# Reading a nanobody interface with the SufBD family protein PH0883

The target is the iron-sulfur cluster assembly SufBD family protein PH0883 from Pyrococcus horikoshii: MLLNGEDGSMTIKINHVKEYEALVEIYKKEGLDTSLFGNRIAAIIISGDKIIGLNSVPGVKIRGEEVENGVKADIEIADNVKLPFPIHLCTGYLRSEGYQKVIFNIKIGKNSIVKFTSHCIFPYAKDFSHEALTSIKVGENSWVSYEDEHIHGEGVRMISKTEIELNKNARYTGKFSLTKHRAKELKLEMIANLGERSVLELESKVKAVKDDSVEVREVAYLKGAYSRANLKSTVIAFDEARANVVNEAYGFGDYAKGHVECHEIVKGNADVQTVPLLRVKNDKAELTHEASIGRINEAQLMQLMAKGLTDEEATELIIRGLLGEY

The starting binder is a nanobody (VHH) of 118 residues: EVQLVESGGGLVQPGGSLTLSCAASGFTFSKYQLGWYRQAPGKKRELVAGITRGGTTVYMDSVEGRFTISRDNAKNSVYLQMNSLRAEDTAVYYCAAKIWFLINWDYWGQGTLVTVSS

Co-folded model of the target and the binder:
């Protein structure tokens, strides 16, 4: 079934009231913002392979199509749009097993300021594969922020691929976080092409525990003159987890400036590898990198516990110190 | 079956000394960090002394310099030498073992009472 969020359609079309209400209750339980389900919020709400809610607002057109094992959505933001509220992308899967594929094609017009809040909601997953393909094209002089926070069960295998295209003077700030729930198997790939004077800021933070396997790849092609990118990856790995992080920057434009930053914290027998790949293709471009690897020390941890902290409190305090966070 | 068995508790006068012992069985002792906890009536259980797998020792502030923790991997035993005892050291003392990077202590003993009477 093809659902169309045309201009002038200001109400959420709810196909599955019980499933919709279940997602709202999960947001409440997990401390996420339930105002994102309000009627002034442009949104697409997905459960499994069904679109269960769809709302458009002036300047934002959302068009969704139910496909085999998932949903494909086209999201268009007009020129000169400055939204007071985020656009809400909710991707739910409330069964314990299965497969879901979601495709988002997002186009932002010129001179627009928009925020996306994206949540993947898989709380009961024990044997579930999720594939996400996202294309984001940002028009001239526009500023986009995209925050993505996930709720996972214990058995999620996730592949997420995002392509970002920044036109002249466009700015994109992206944040991905999976630190409170089980990663299990995670492959993240983000590839960005930067036009003249565009700015990219990407931040990913992942906690891997037990036998989790995490792969993160973030790539910035600084094609335009004066383009700028900052790629930051933080991986916290415990137990027997494995993580591989590759951050790439390619300096093509005159006076392009890129910075790649990788921070790793290890507790136990976890194995984390980071690879910065910097290619300067223009003698007027500047690319730099910074990396830190901190290992939680058994004796230091025990000393904090002898001062009255729990293992969990002591571990958090050490992590904050290693990351320079107070 | 896993066991941690404390011994050596008893009544002692202030300024006296006492040695606690904890014999372990049923797990690979050398892979565990060891600790001595104590709990006085109406108080929370607190870590008194700990020892890593490699032999590094830590102590709570009030016992540092007076108590010494040690381990003997060949005998699967951990010890707490308590010197210059004070009335506030009166408590039930528990031996505990855990794999260092896990949050919870895996094994606990039943406790041995130490009374320091003034």
């Amino acid at each position: 079934m093809l659902l169309n969020g045309e201009d002038g359609s200001m109400t959420i079309k709810i196909n599955h009231v019980k499933e919709y209400e279940a997602l709202v209750e999960i947001y409440k339980k997990e401390g996420l913002d339930t105002s994102l389900f309000g009627n002034r919020i442009a949104a697409i709400i997905i459960s499994g392979d069904k679109i269960i809610g769809l709302n458009s607002v002036p300047g934002v057109k959302i068009r969704g199509e139910e496909v085999e094992n998932g949903v494909k959505a086209d999201i268009e933001i007009a020129d000169n749009v400055k939204l007071p509220f985020p656009i809400h992308l909710c991707t739910g899967y409330l069964r314990s097993e299965g497969y879901q594929k979601v495709i988002f094609n997002i186009k932002i017009g010129k001179n627009s300021i928009v925020k996306f809040t994206s949540h993947c909601i898989f709380p009961y997953a024990k044997d579930f594969s999720h594939e996400a393909l996202t294309s984001i094209k940002v028009g001239e002089n526009s500023w986009v922020s995209y925050e993505d926070e996930h709720i996972h069960g214990e058995g999620v295998r996730m592949i997420s691929k995002t392509e970002i295209e920044l036109n002249k003077n466009a700015r994109y700030t992206g944040k991905f976080s999976l630190t409170k729930h089980r990663a299990k198997e995670l492959k993240l790939e983000m590839i960005a092409n930067l036009g003249e004077r565009s700015v990219l800021e990407l931040e990913s933070k992942v906690k891997a525990v037990k036998d989790d396997s995490v792969e993160v790849r973030e790539v910035a092609y600084l094609k335009g003159a004066y383009s700028r990118a900052n790629l930051k990856s933080t991986v916290i790995a415990f137990d027997e987890a494995r993580a591989n992080v590759v951050n790439e920057a390619y300096g093509f434009g005159d006076y392009a400036k890129g910075h790649v930053e990788c921070h790793e914290i290890v507790k136990g027998n976890a194995d984390v590898q980071t690879v910065p790949l910097l290619r300067v293709k223009n003698d007027k471009a500047e690319l730099t990198h910074e990396a830190s690897i901190g290992r939680i020390n058994e004796a230091q941890l025990m000393q904090l516990m002898a001062k009255g902290l729990t293992d969990e409190e002591a571990t958090e305090l050490i992590i904050r110190g290693l990351l320079g966070e107070y | 079956e896993v066991q941690l068995v404390e011994s050596g508790g008893g009544l002692v006068q202030p300024g006296g000394s006492l040695t606690l012992s904890c014999a372990a069985s049923g797990f690979t002792f050398s892979k565990y960090q060891l600790g001595w906890y104590r709990q006085a009536p109406g108080k929370k259980r607190e870590l008194v002394a700990g020892i890593t797998r490699g032999g590094t020792t830590v102590y709570m502030d009030s016992v540092e310099g007076r108590f010494t923790i040690s381990r003997d991997n060949a005998k699967n035993s951990v010890y707490l030498q308590m010197n210059s005892l004070r009335a506030e050291d009166t408590a039930v003392y528990y031996c505990a073992a855990k794999i260092w990077f896990l949050i919870n202590w895996d094994y606990w003993g039943q406790g041995t009472l130490v009374t320091v009477s003034s």

The site centers on a target helix carrying Glu298, Ala299, Leu301, Met302, Met305 and Ala306. Around this largely nonpolar surface lie more charged target residues, including Asp239, Lys267, Lys307 and Asp311. The nanobody meets the site with all three CDR loops and part of its framework.

All structures and binding outcomes here are computed, not measured. Numbering runs sequentially along each chain and follows no antibody scheme. Each variant is compared with the parent sequence, meaning the best design so far.

## 1. W100K

Binder Trp100, in CDR3, rests against target Lys267, Ile296, Glu298 and Leu301. What happens when lysine takes its place?

Result: Computed binding goes down, and the variant cannot be placed reliably on the target. A flexible, charged chain probably cannot cover the surface that the broad indole ring does. Trp100 stays.

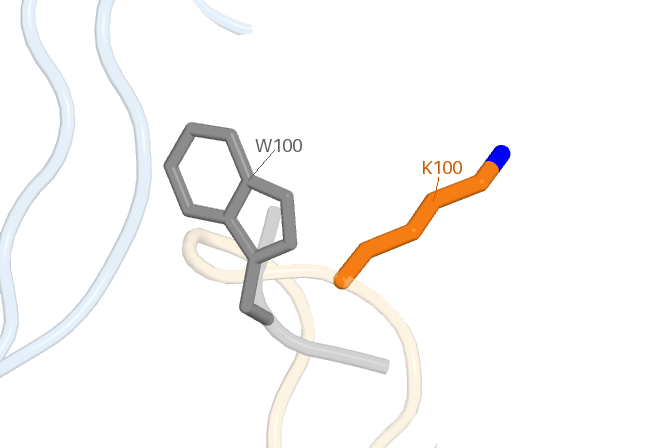
Close-up of W100K with the binders overlaid, the old side chain gray, the new one orange and target residues, wherever drawn, blue. Throughout, dashed lines are the polar contacts of just the one model drawn; a bond that most other predictions lack is treated as absent in the text.

## 2. K98Y

Binder Lys98, also in CDR3, forms a salt bridge with target Asp311. How does tyrosine compare?

Result: The variant scores below the parent sequence, and its position on the target is uncertain. Tyrosine can form hydrogen bonds but has no positive charge to pair with aspartate, which may explain the loss. Lys98 is kept.

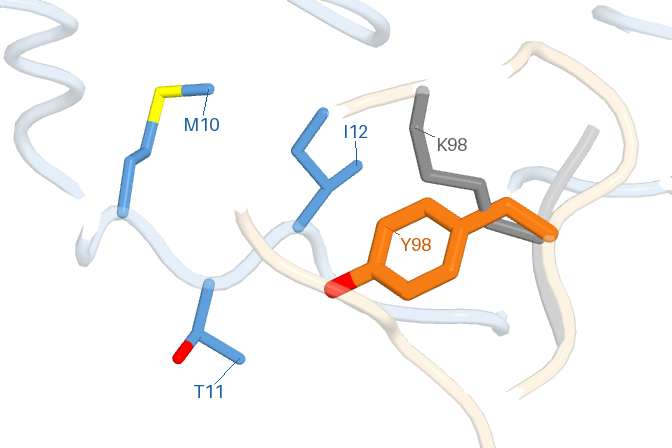
Overlay for K98Y, with target Met10, Thr11 and Ile12.

## 3. L102R

Binder Leu102 in CDR3 only grazes target Asp239 and Asp311. What does arginine do here?

Result: The change is predicted to strengthen binding and joins the parent sequence. Arg102 merely brushes target Asp311, so direct contacts do not explain the gain. A positive charge may simply suit these acidic surroundings better than leucine does.

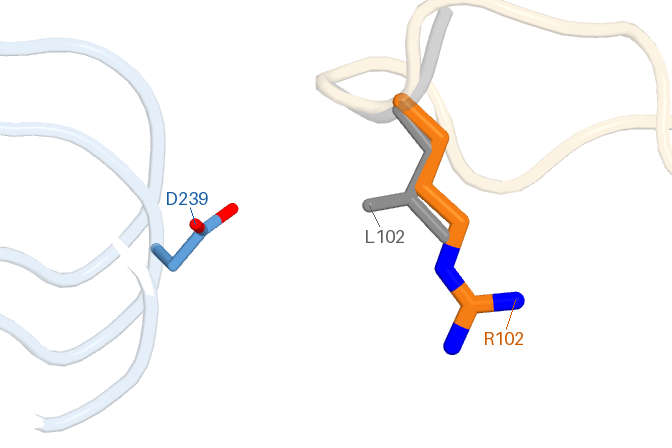
Close-up of L102R with target Asp239.

## 4. K98L

Leucine offers a branched hydrocarbon where binder Lys98 pairs with target Asp311. Which way does the prediction move?

Result: Computed binding goes down sharply, leaving no dependable model of the complex. Like tyrosine, leucine removes the charge, which again suggests that the salt bridge matters. The change is dropped.

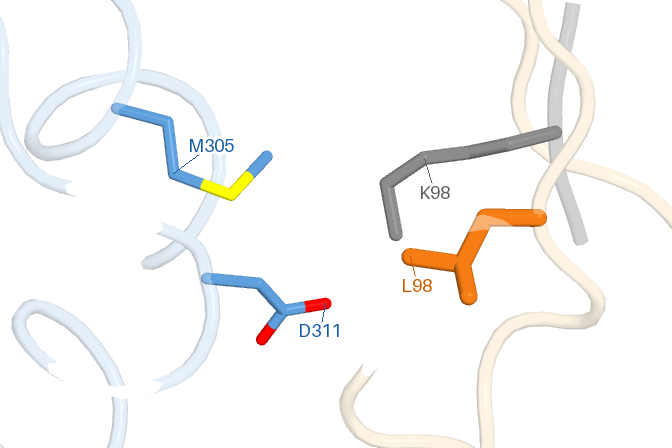
Close-up of K98L with target Met305 and Asp311.

## 5. Q33T

Binder Gln33, in CDR1, hydrogen-bonds to target Glu298 and lies against Met302. What follows from shortening it to threonine?

Result: Q33T is computed to be favorable and is carried forward. Thr33 keeps both interactions, while binder Val58 gains contact with target Ala306 and binder Trp105 with target Met302. The compact side chain may let its neighbors settle closer to the helix.

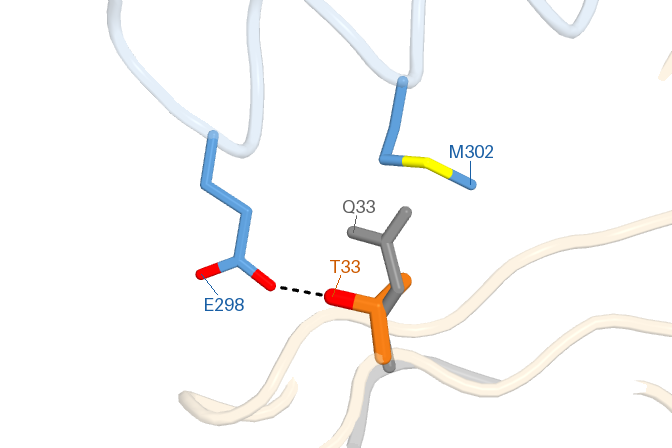
Close-up of Q33T with target Glu298 and Met302.

## 6. W100Y+F101W

Binder Trp100 now touches target Gly268 as well as Lys267, Ile296, Glu298 and Leu301. Its neighbor Phe101 lies against target Asp239, Lys267 and Gly268, with a backbone hydrogen bond to Lys267. What if the first ring shrinks and the second grows?

Result: The pair scores far below the parent sequence, with no trustworthy placement, and neither change is kept. Both positions remain aromatic, so ring size and shape probably matter, though the two effects cannot be separated.

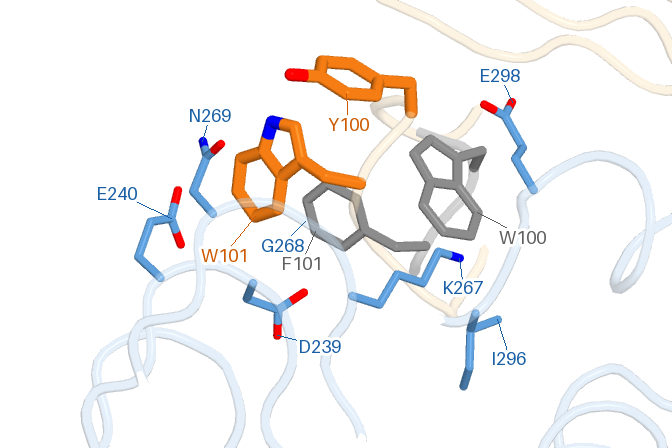
Close-up of W100Y+F101W with target residues including Asp239, Lys267, Ile296 and Glu298.

## 7. W105L

Binder Trp105 in CDR3 sits against target Met302 and Met305. How does leucine, smaller but still hydrophobic, fare?

Result: W105L is predicted to weaken binding greatly, and the arrangement of the complex becomes uncertain. Methionines pack well against aromatic faces, and leucine may be too small to span both. Trp105 remains.

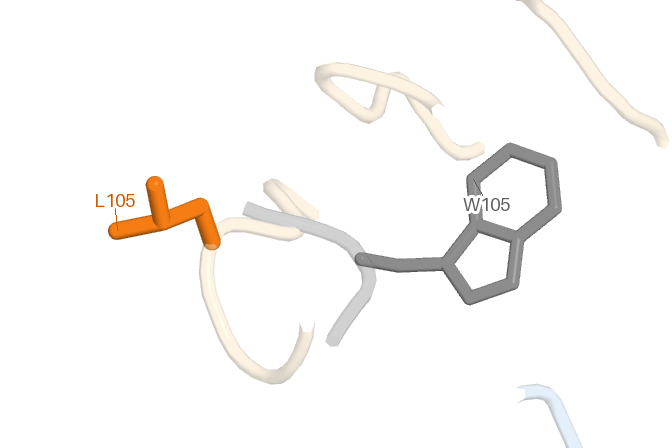
Close-up of W105L with the binders overlaid.

## 8. W100T+F101W

Binder Trp100 reaches from the target's Lys267 loop to Leu301 on the helix, while binder Phe101 lies along that loop. What do threonine at 100 and tryptophan at 101 do together?

Result: The combination is computed to be strongly unfavorable and yields no reliable complex, so the parent sequence stands. Neither change is isolated here, but every variant lacking Trp100 falls behind, consistent with a need for its large ring.

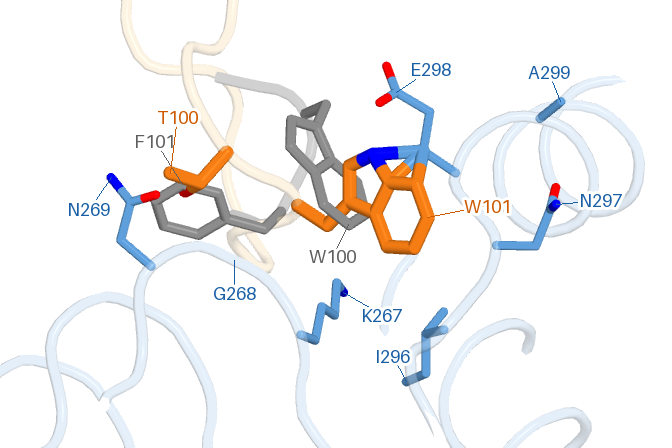
Close-up of W100T+F101W with target residues including Lys267, Gly268, Ile296 and Glu298.

## 9. T52S

Binder Thr52, in CDR2, nestles against target Glu298 and Ala299. Serine keeps its hydroxyl and omits its methyl group. What is the effect?

Result: Computed binding goes down steeply, and Thr52 is retained. Ser52 touches target Glu298 and Met302, but binder Arg53 loses its backbone hydrogen bond to Glu298. Binder Thr56 also parts from target Ala299, and binder Trp105 from target Met302. Threonine's branch probably helps seat CDR2 on the helix.

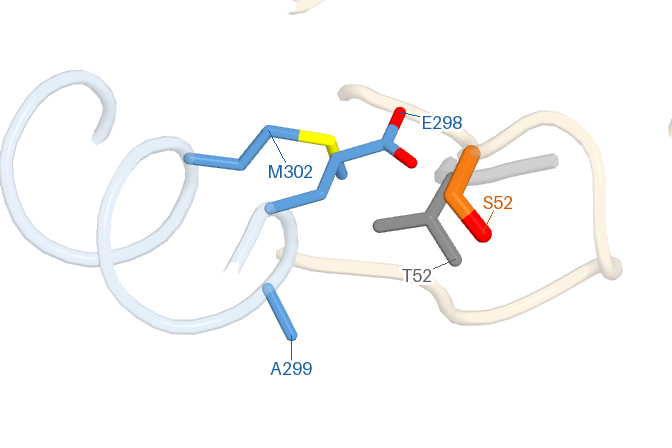
Close-up of T52S with target Glu298, Ala299 and Met302.

## 10. T33R

Binder Thr33 hydrogen-bonds to target Glu298 and touches Met302. What does arginine bring beside that glutamate?

Result: The variant scores far below the parent sequence and has no convincing position on the target. Despite the complementary charge, there is probably too little room for arginine, which fits the preference for threonine over glutamine. Thr33 stays.

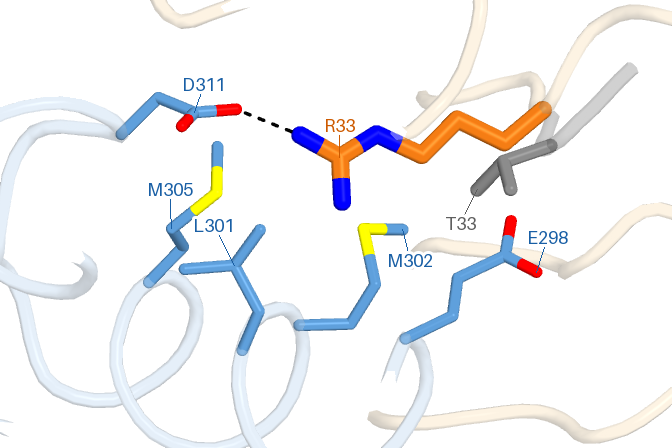
Close-up of T33R with target Glu298, Leu301, Met302, Met305 and Asp311.

## 11. F101Y+I103P

In CDR3, binder Phe101 contacts target Asp239, Lys267 and Gly268, and binder Ile103 touches target Glu312. What comes of adding a hydroxyl to the ring and placing proline at 103?

Result: Computed binding goes up slightly, and both changes enter the parent sequence. Tyr101 preserves the packing and the backbone hydrogen bond to target Lys267, and adds a hydrogen bond to target Glu240. Pro103 still touches target Glu312. The new bond or a stiffer loop could help, but neither change can be credited alone.

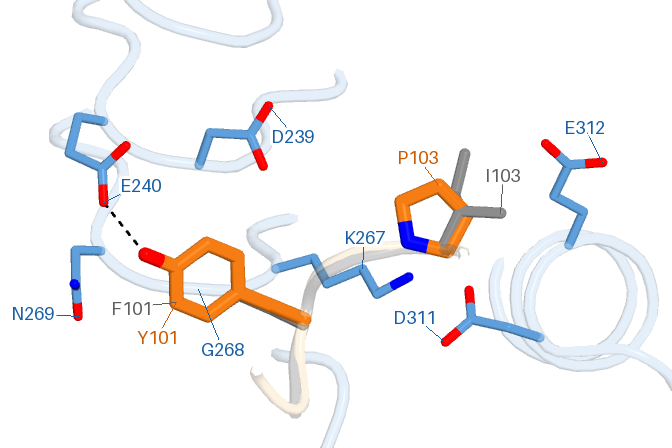
Close-up of F101Y+I103P with target residues including Asp239, Glu240, Lys267 and Glu312.

## 12. T52Y

Binder Thr52 meets the target helix at Glu298 and Ala299. How does the much larger tyrosine compare?

Result: T52Y is computed to be highly unfavorable and is set aside. The modelled nanobody docks differently, with Tyr52 against target Tyr20 and Glu21 and hydrogen-bonded to the latter. The ring presumably does not fit the original site. Taken with serine, this suggests a space closely matched to threonine.

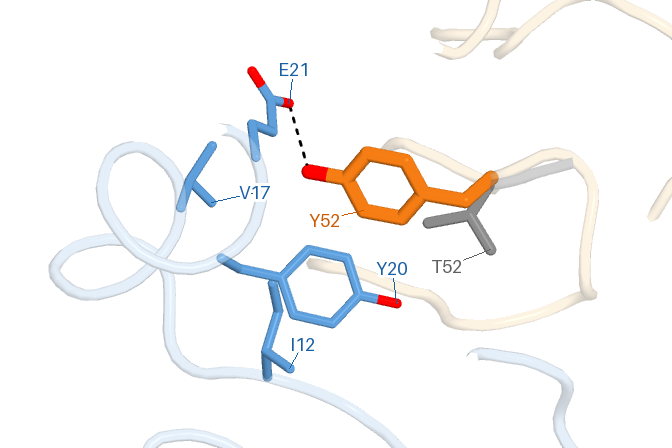
Overlay for T52Y, with target Ile12, Val17, Tyr20 and Glu21.

## 13. Y101L

Binder Tyr101 lies against target Asp239, Lys267 and Gly268, with hydrogen bonds to Glu240 and Lys267. What happens with leucine here?

Result: The change is predicted to weaken binding substantially, so Tyr101 is kept. Leu101 still touches target Lys267 and Gly268 but loses Asp239 and both hydrogen bonds. Binder Arg53 also stops packing against target Glu298. A flat ring seems to provide reach and may align the backbone for bonding.

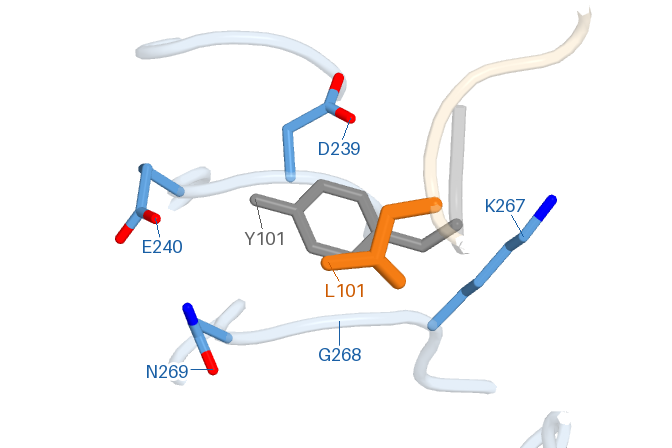
Close-up of Y101L with target Asp239, Glu240, Lys267, Gly268 and Asn269.

## 14. K98E

Binder Lys98 still pairs with target Asp311. What does reversing its charge do?

Result: The variant scores far below the parent sequence, with no reliably modelled complex, and Lys98 stays. Glutamate would likely repel the aspartate. Aromatic, aliphatic and acidic replacements all lose ground, pointing to the positive charge as the useful feature.

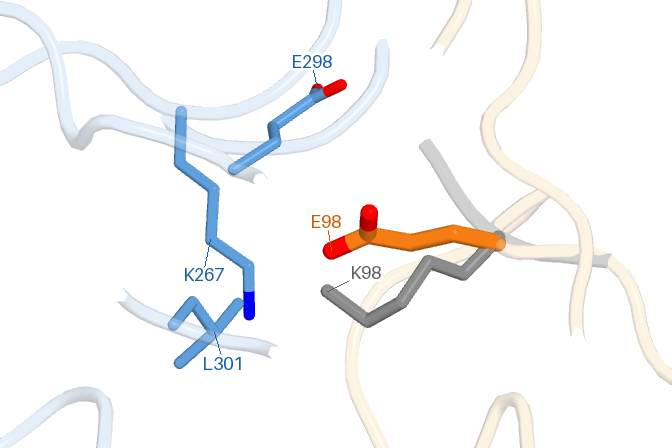
Overlay for K98E, with target Lys267, Glu298 and Leu301.

## What this target asks of a binder

The best design overall carries Q33T+F101Y+L102R+I103P: EVQLVESGGGLVQPGGSLTLSCAASGFTFSKYTLGWYRQAPGKKRELVAGITRGGTTVYMDSVEGRFTISRDNAKNSVYLQMNSLRAEDTAVYYCAAKIWYRPNWDYWGQGTLVTVSS

It scores far above the starting nanobody, and its interface is predicted with moderate confidence. In this model binder Arg102 forms a salt bridge with target Glu240, a contact not seen when L102R first enters.

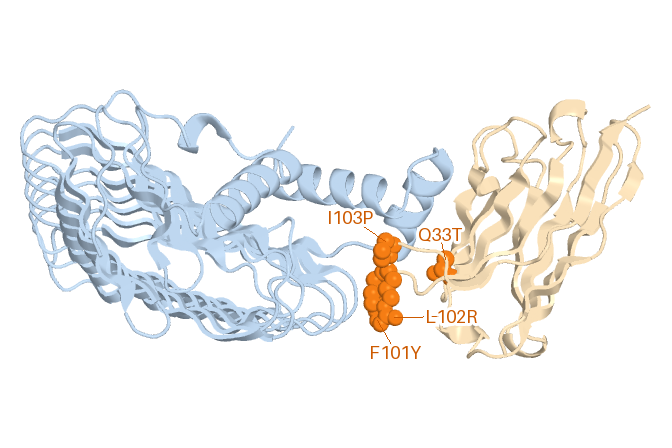
The whole final complex, with the target pale blue, the binder pale orange and side chains that differ from the start as orange spheres.

The predictions favor large aromatic side chains in the binder's CDR3. Trp100 spans the target's Lys267 loop and the helix, Trp105 covers target Met302 and Met305, and a ring at 101 lies along the loop. Tyrosine there, together with Pro103, has a slight edge.

Beside target Glu298, they favor compact, branched threonines at binder positions 33 and 52. Near the target's Asp311 and Glu240, they favor positive charge, supplied by binder Lys98 and Arg102. Binder Arg53 and Asp61 add salt bridges to target Glu298 and Lys307, and binder Leu47, Thr56 and Val58 line the helix, though no variant tests these positions.

The computed results argue against removing the charge at binder position 98, trading the CDR3 rings for nonaromatic side chains, or crowding positions 33 and 52. At 52, even the loss of a methyl group carries a large predicted cost.